User: The target is polyribonucleotide nucleotidyltransferase from a Clostridiaceae bacterium: MINKIIADTGVKIDIDDDGRVAIATPDDEAAAKARKIIEGIAKDVEAGAVYQGRVVRVMSNLGAFVELLPGKDGLLHISKLSNERVDKVEDVLNVGDEVEVKVQEIDSQGRVNLIRNDIVYERKAFSPRPQGDSSSSSHAGGRPPRRDGRN

My starting binder is an 84-residue miniprotein: MSILDYFFDLLKKNPEAREKFEEIVKKNPELREIMEELKEEPTDDPDYVLDFFSKLALEAREKGDTKKYWIVVDLYIIFEEALQ

The two are predicted to dock like this:
């Protein structure tokens, strides 16, 4: 990646151990161009963010890799392609297709799991509690009464 | 012949796939559990193997087992590429 940027812009690029990037060139226009390209590469995928992605690889029984940012993709598993059963990924998505996706999680190795942002998955529809007070720290006052046994 | 036997037979014939598999083994002690599951499934059908990996990945994702999920995803890809 960095070598391609150097070839495209003609600038010197150095990355230190902290990940800081130094651009050395006497040409202000080349420096600005290189900085824009590096900023695009330096962007990272954020959990919970929505992207208009492009399908770059299809694995018929497994899912699709979707490019979110240049050189950064995530996996949209076949189970997340539709609320209906999908036998083959190609029945729904093909390489080159654009799909609106949301980053569900990023693992400790930076691997990205995606879901579709343009559908509502039935799997999130477990029975809500009548009093939705779990894990909320913004609720500093008293708790509303619970009616768990009401039905 | 099990899925594991089939997989290892492909790895013997595919040095690049074997190298990728060895990297997974080095990084992931959880692979031992997965290999035991692969020993229990008889097949000589590559589509069955790919479907089995897909089912394992789905199961791991539903349980929240992210490490197993990605290991199985890698195994799917290695197997598929080794089939040529």

How does it sit?

Advisor: Its fourth and fifth helices lie across the target's strands and adjoining loops. Binder Tyr69, Trp70, Val73, Tyr76 and Ile77 cover a patch including target Met59, Leu62, Phe65 and Leu75. Binder Arg61 hydrogen-bonds to target Gln104, and binder Glu81 pairs with target Arg57. All structures and binding effects here are computed, not measured.

User: What does a candidate with the binder swaps L50H and A57E do?

Advisor: Predicted affinity falls, so the start remains the incumbent, the best design so far. Binder His50 rests against target Asn61, and binder Glu57 hydrogen-bonds to target His77. However, binder Ser54 and Tyr76 lose their bonds to the target's Asn61 backbone, which may outweigh those gains.

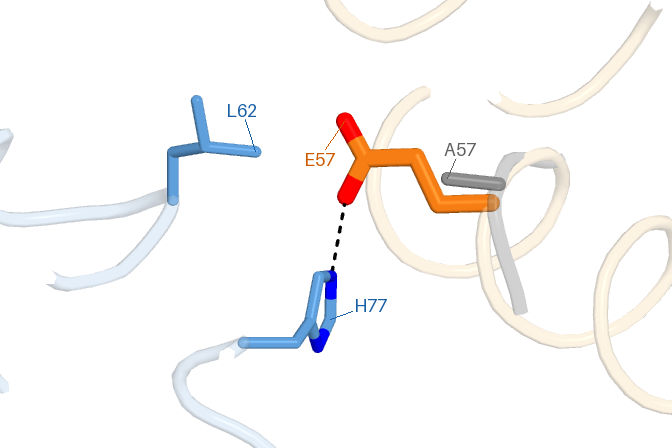
A57E near target Leu62 and His77, with the old side chain gray, the new one orange and target residues blue. Only one of the repeated predictions is pictured each time, with dashes for its possible hydrogen bonds; the text goes by what most predictions agree on, which may be fewer bonds.

User: What about D74Y?

Advisor: The candidate is far less likely to bind, by the model, and is dropped. Binder Asp74 only grazes target Arg111, but with tyrosine there is no reliable pose. Added bulk or the lost negative charge could be responsible.

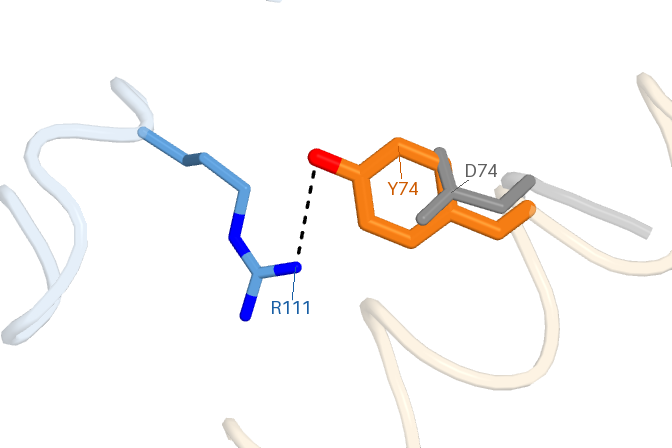
D74Y beside target Arg111.

User: And L50A, L58F, R61F and E80R together?

Advisor: Predicted affinity falls sharply, and the incumbent stays. Phenylalanine cannot reproduce the hydrogen bonds from binder Arg61 to target Gln104 and the Leu114 backbone, but with several swaps and no dependable pose, the cause is unclear.

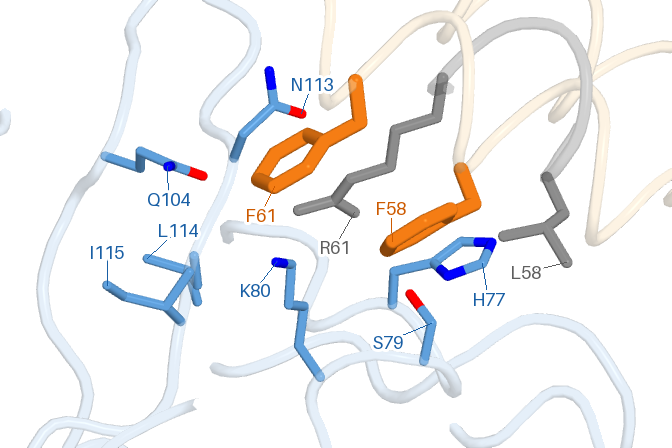
R61F and L58F near target His77, Ser79, Gln104 and Asn113.

User: How does I77E fare?

Advisor: Predicted affinity is about level, so it is not kept. Binder residue 77 gives up target Phe65, keeps Met59, and forms a salt bridge with target Arg57, while binder Glu81 loses its own. That looks like an even trade.

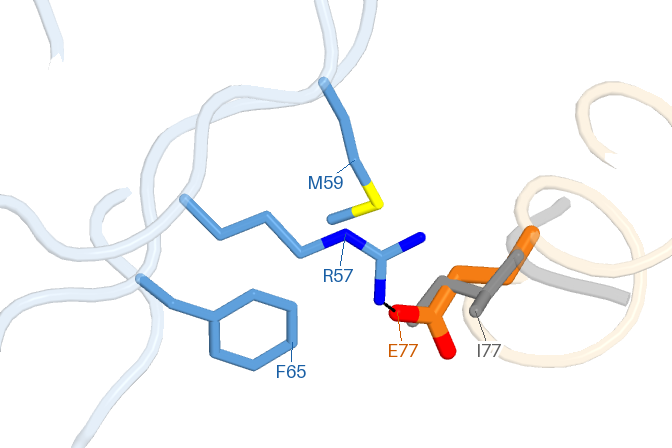
I77E among target Arg57, Met59 and Phe65.

User: What happens with L58R?

Advisor: Predicted affinity rises, making this the incumbent. Binder Leu58 lies against target His77 and Ser79, whereas arginine just brushes His77. Binder Arg61 now meets target His77, and binder Val73 reaches target Phe65. The benefit may come from these neighbors settling differently, since the new side chain does little itself.

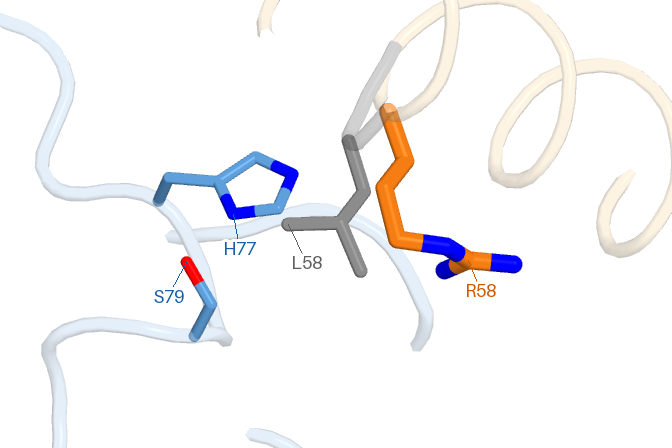
L58R beside target His77 and Ser79.

User: Suppose I add R61K and V73I.

Advisor: The model makes binding much less likely, and both are discarded. Binder Lys61 still touches target His77, and binder Ile73 keeps target Leu62, Phe65 and Leu75, though binder Tyr76 loses its packing against target Asn61. Such modest contact changes don't explain so large a drop.

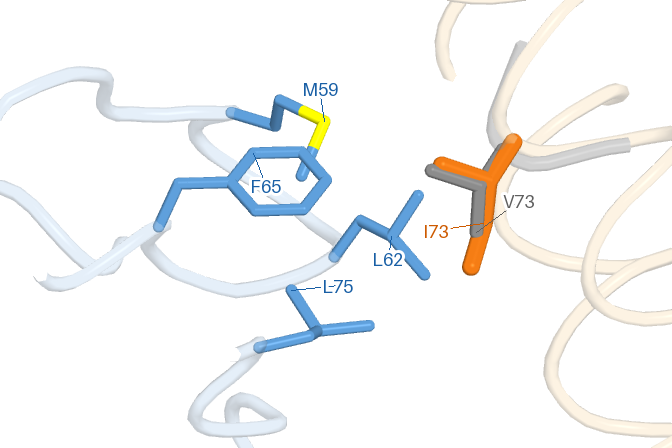
V73I among target Met59, Leu62, Phe65 and Leu75.

User: What does D47E do?

Advisor: Predicted affinity hardly moves, and the incumbent stands. Neither acid at binder position 47 holds a steady contact with the target.

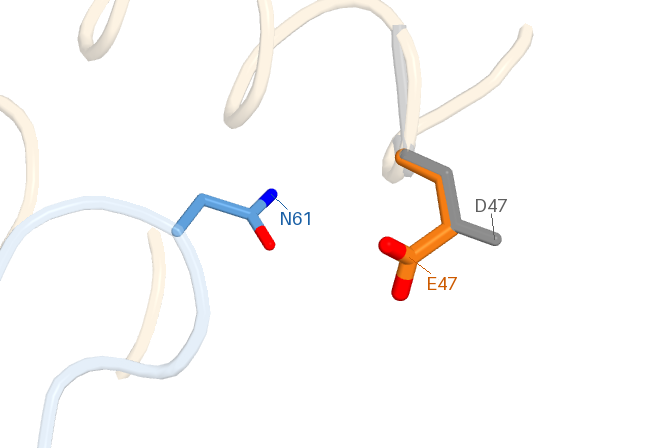
D47E with target Asn61.

User: And Y69N?

Advisor: This candidate is less likely to bind, by the model, and is set aside. The binder's Tyr69 ring lies on target Leu75 and His77, while asparagine only skims target Leu75 and Asn113. Binder Val73 also loses target Leu75, suggesting that the small polar residue leaves this patch poorly covered.

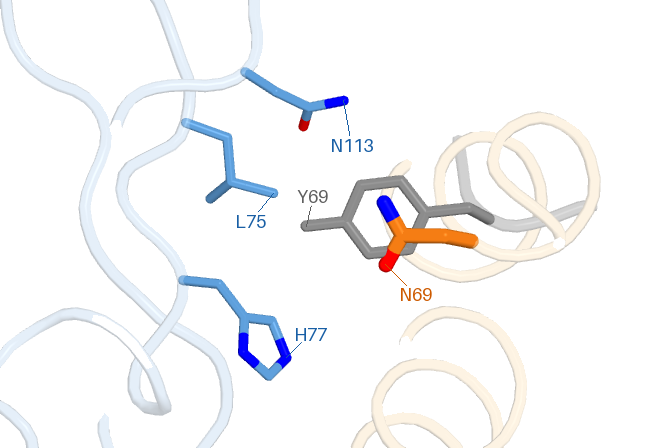
Y69N near target Leu75, His77 and Asn113.

User: What about Y69W?

Advisor: Predicted affinity falls, so tyrosine stays. Tryptophan keeps target Leu75 and His77, adds Leu62 and hydrogen-bonds to Asn113, but binder Arg61 loses target His77. The larger ring may disturb its neighbors; extra contacts alone don't make a better design.

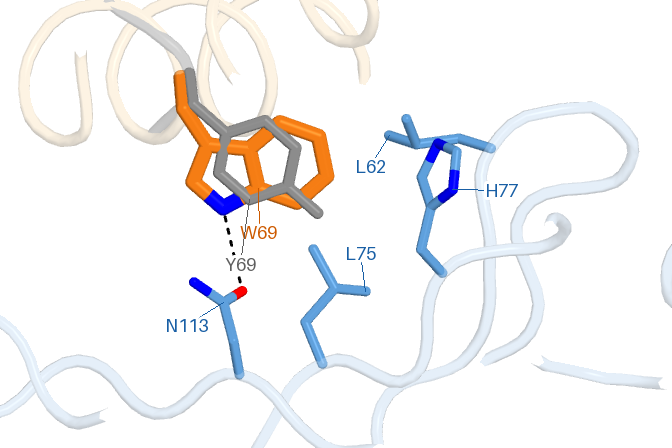
Y69W among target Leu62, Leu75, His77 and Asn113.

User: How about D51R with A57S?

Advisor: By the model, binding becomes more likely, and both swaps join the incumbent. Binder Ser57 hydrogen-bonds to target His77, where alanine merely grazes target Leu62. Binder position 51 loses its bond to target Asn61, while binder Tyr69 regains one to target Asn113. Glu57 also reaches that histidine in the earlier, losing candidate, so the bond is no guarantee, and neither swap can be credited alone.

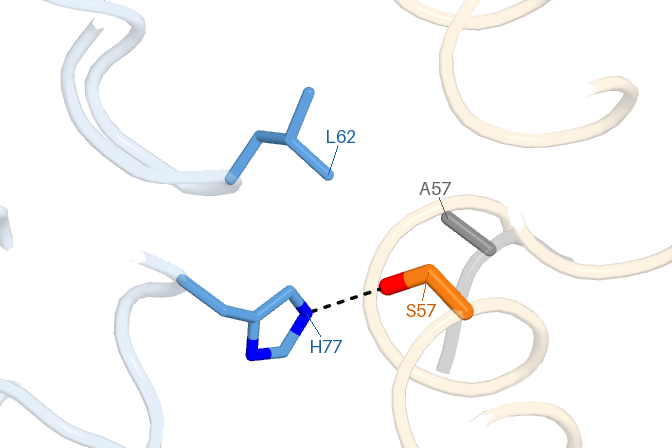
A57S near target Leu62 and His77.

User: What do L50F, S54P, I77M and E81M give?

Advisor: A large fall in predicted affinity, so none is kept. Binder Pro54 loses serine's hydrogen bond to the target's Asn61 backbone and may distort its helix. Binder Met81 gives up the salt bridge to target Arg57, while binder Met77 retains target Met59 and Phe65. The lost polar links are plausible causes.

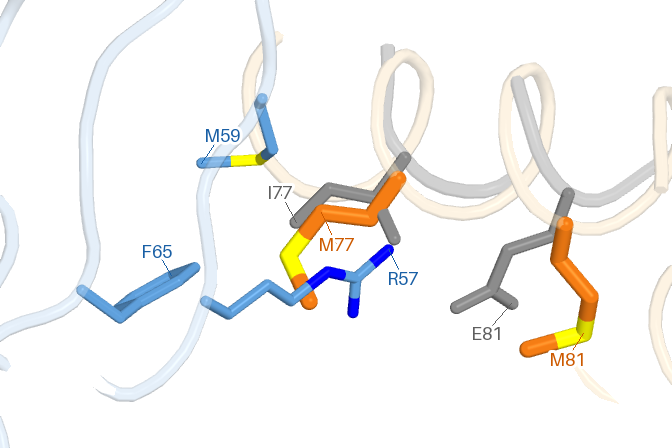
I77M and E81M near target Arg57, Met59 and Phe65.

User: And L11V with E81D?

Advisor: Predicted affinity is essentially unchanged, as is the incumbent. Binder position 11 has no lasting target contact, and the shorter binder Asp81 still pairs with target Arg57.

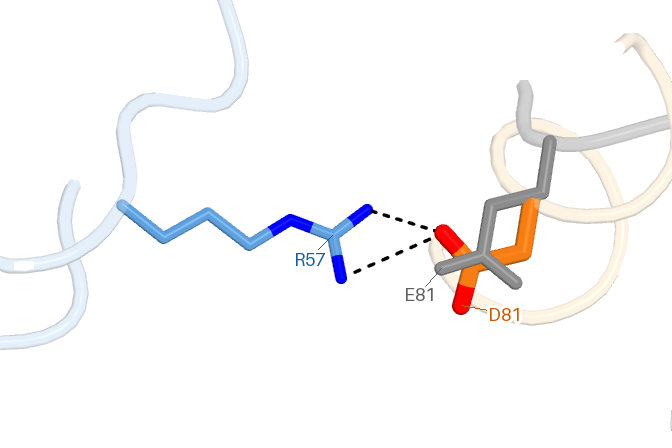
E81D beside target Arg57.

User: What about L50N, R51Y, R61G and E81A?

Advisor: The candidate is far less likely to bind, by the model, and is passed over. Glycine removes binder Arg61's contacts with target His77, Lys80 and Gln104, and alanine removes the salt bridge to target Arg57. Binder Tyr76 also loses its bond to the target's Asn61 backbone. These losses probably add up.

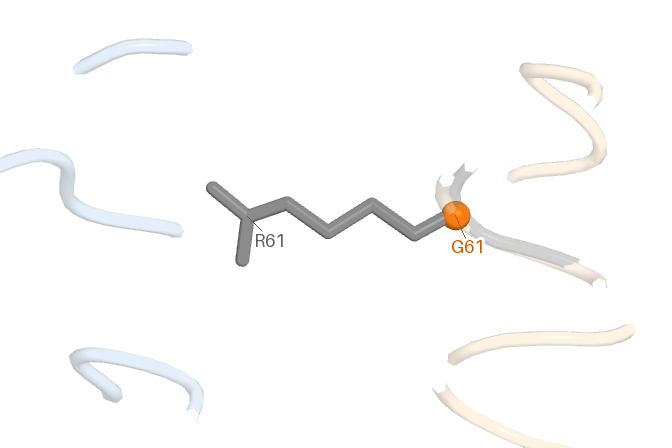
R61G, with no target residue close enough to be drawn.

User: How do L50Y, R58E, R61M and Y69R fare?

Advisor: Predicted affinity drops steeply, and the incumbent holds. Binder Met61 keeps target His77 and Lys80 but loses the bond to Gln104. Binder Arg69 pairs with target Glu105 yet leaves Leu75 and His77, and binder Trp70 slips off target Asp107 and Val112. The new salt bridge seemingly cannot offset the losses.

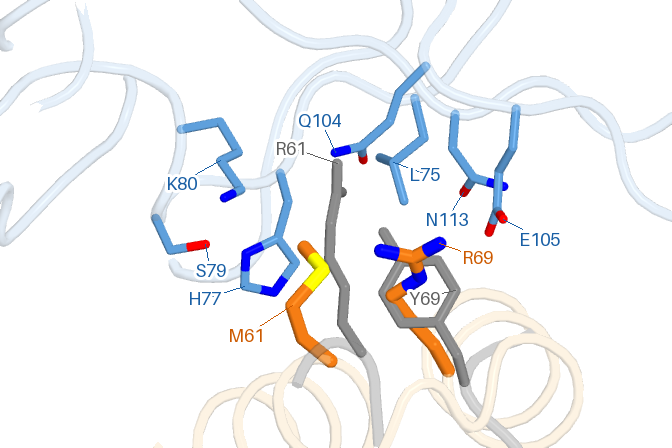
R61M and Y69R near target Leu75, His77, Gln104 and Glu105.

User: What happens with Y76D and I77L?

Advisor: Binding is much less likely, by the model, so neither carries forward. Binder Tyr76 spans target Met59, Asn61 and Leu62 and bonds to the Asn61 backbone; aspartate retains only Leu62. Binder Leu77 keeps isoleucine's partners, so suspicion falls on the missing ring, though binder Glu80 and Glu81 also lose their salt bridges to target Arg57.

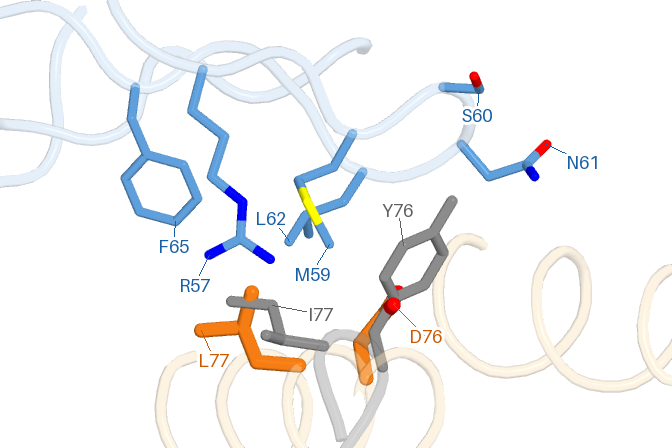
I77L and Y76D near target Met59, Asn61, Leu62 and Phe65.

User: And P42Y with E81D?

Advisor: Predicted affinity stays about the same, and the incumbent remains. Binder position 42 sits in a loop without steady target contact, and binder Asp81 again preserves the pairing with target Arg57.

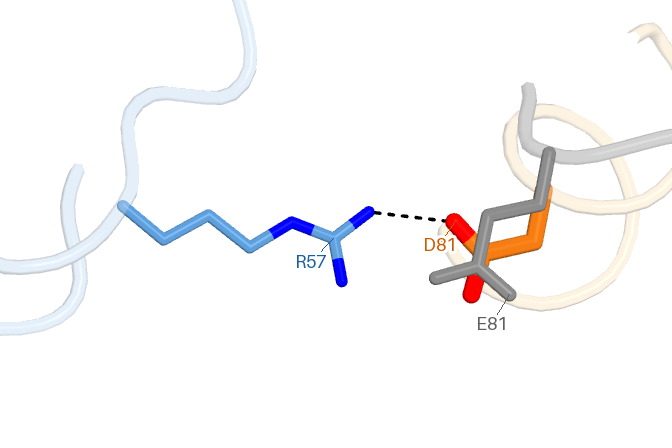
E81D with target Arg57.

User: What do E40R, D45S, F53L and Y69F do?

Advisor: Predicted affinity rises, and this candidate becomes the incumbent. Binder Phe69 covers target Leu75, His77 and Asn113 without tyrosine's hydrogen bond, so the hydroxyl appears dispensable. Binder Arg58 gains a bond to the target's Val86 backbone, despite approaching the like charge of target Arg85. The other swapped residues make no steady target contact but could act indirectly, so the credit is unassigned.

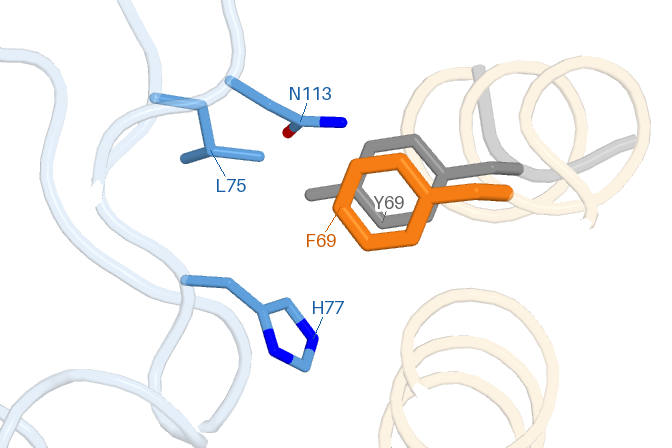
Y69F near target Leu75, His77 and Asn113.

User: Which design is best overall?

Advisor: That one, carrying E40R, D45S, D51R, F53L, A57S, L58R and Y69F: MSILDYFFDLLKKNPEAREKFEEIVKKNPELREIMEELKREPTDSPDYVLRFLSKLSREAREKGDTKKFWIVVDLYIIFEEALQ

Its interface is confidently modelled, and its predicted affinity is far above the start's.

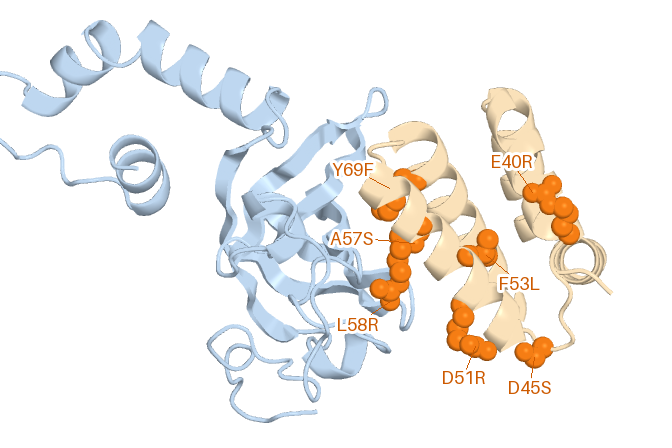
The whole final complex, with the target pale blue, the binder pale orange and side chains that differ from the start as orange spheres.

User: So what does this target want from a binder?

Advisor: The predictions favor a hydrophobic center with polar anchors around it. Binder Trp70, Val73, Tyr76 and Ile77 cover the patch formed by target Met59, Leu62, Phe65 and Leu75, although position 77 tolerates glutamate. Binder position 69 suits phenylalanine or tyrosine, with asparagine and tryptophan both doing worse.

Around that center, they favor binder Ser54 and Tyr76 bonding to the target's Asn61 backbone, binder Ser57 and Arg58 beside target His77, and binder Arg61 reaching target Gln104 and Asn113. Acids suit the target's arginines: binder Asp74 for Arg111, and binder Glu80 with either acid at 81 for Arg57.

They argue against tyrosine at binder position 74. Replacing binder Arg61, Ser54 or Tyr76, or removing the charge at 81, also looks risky, though those changes only appear alongside other swaps.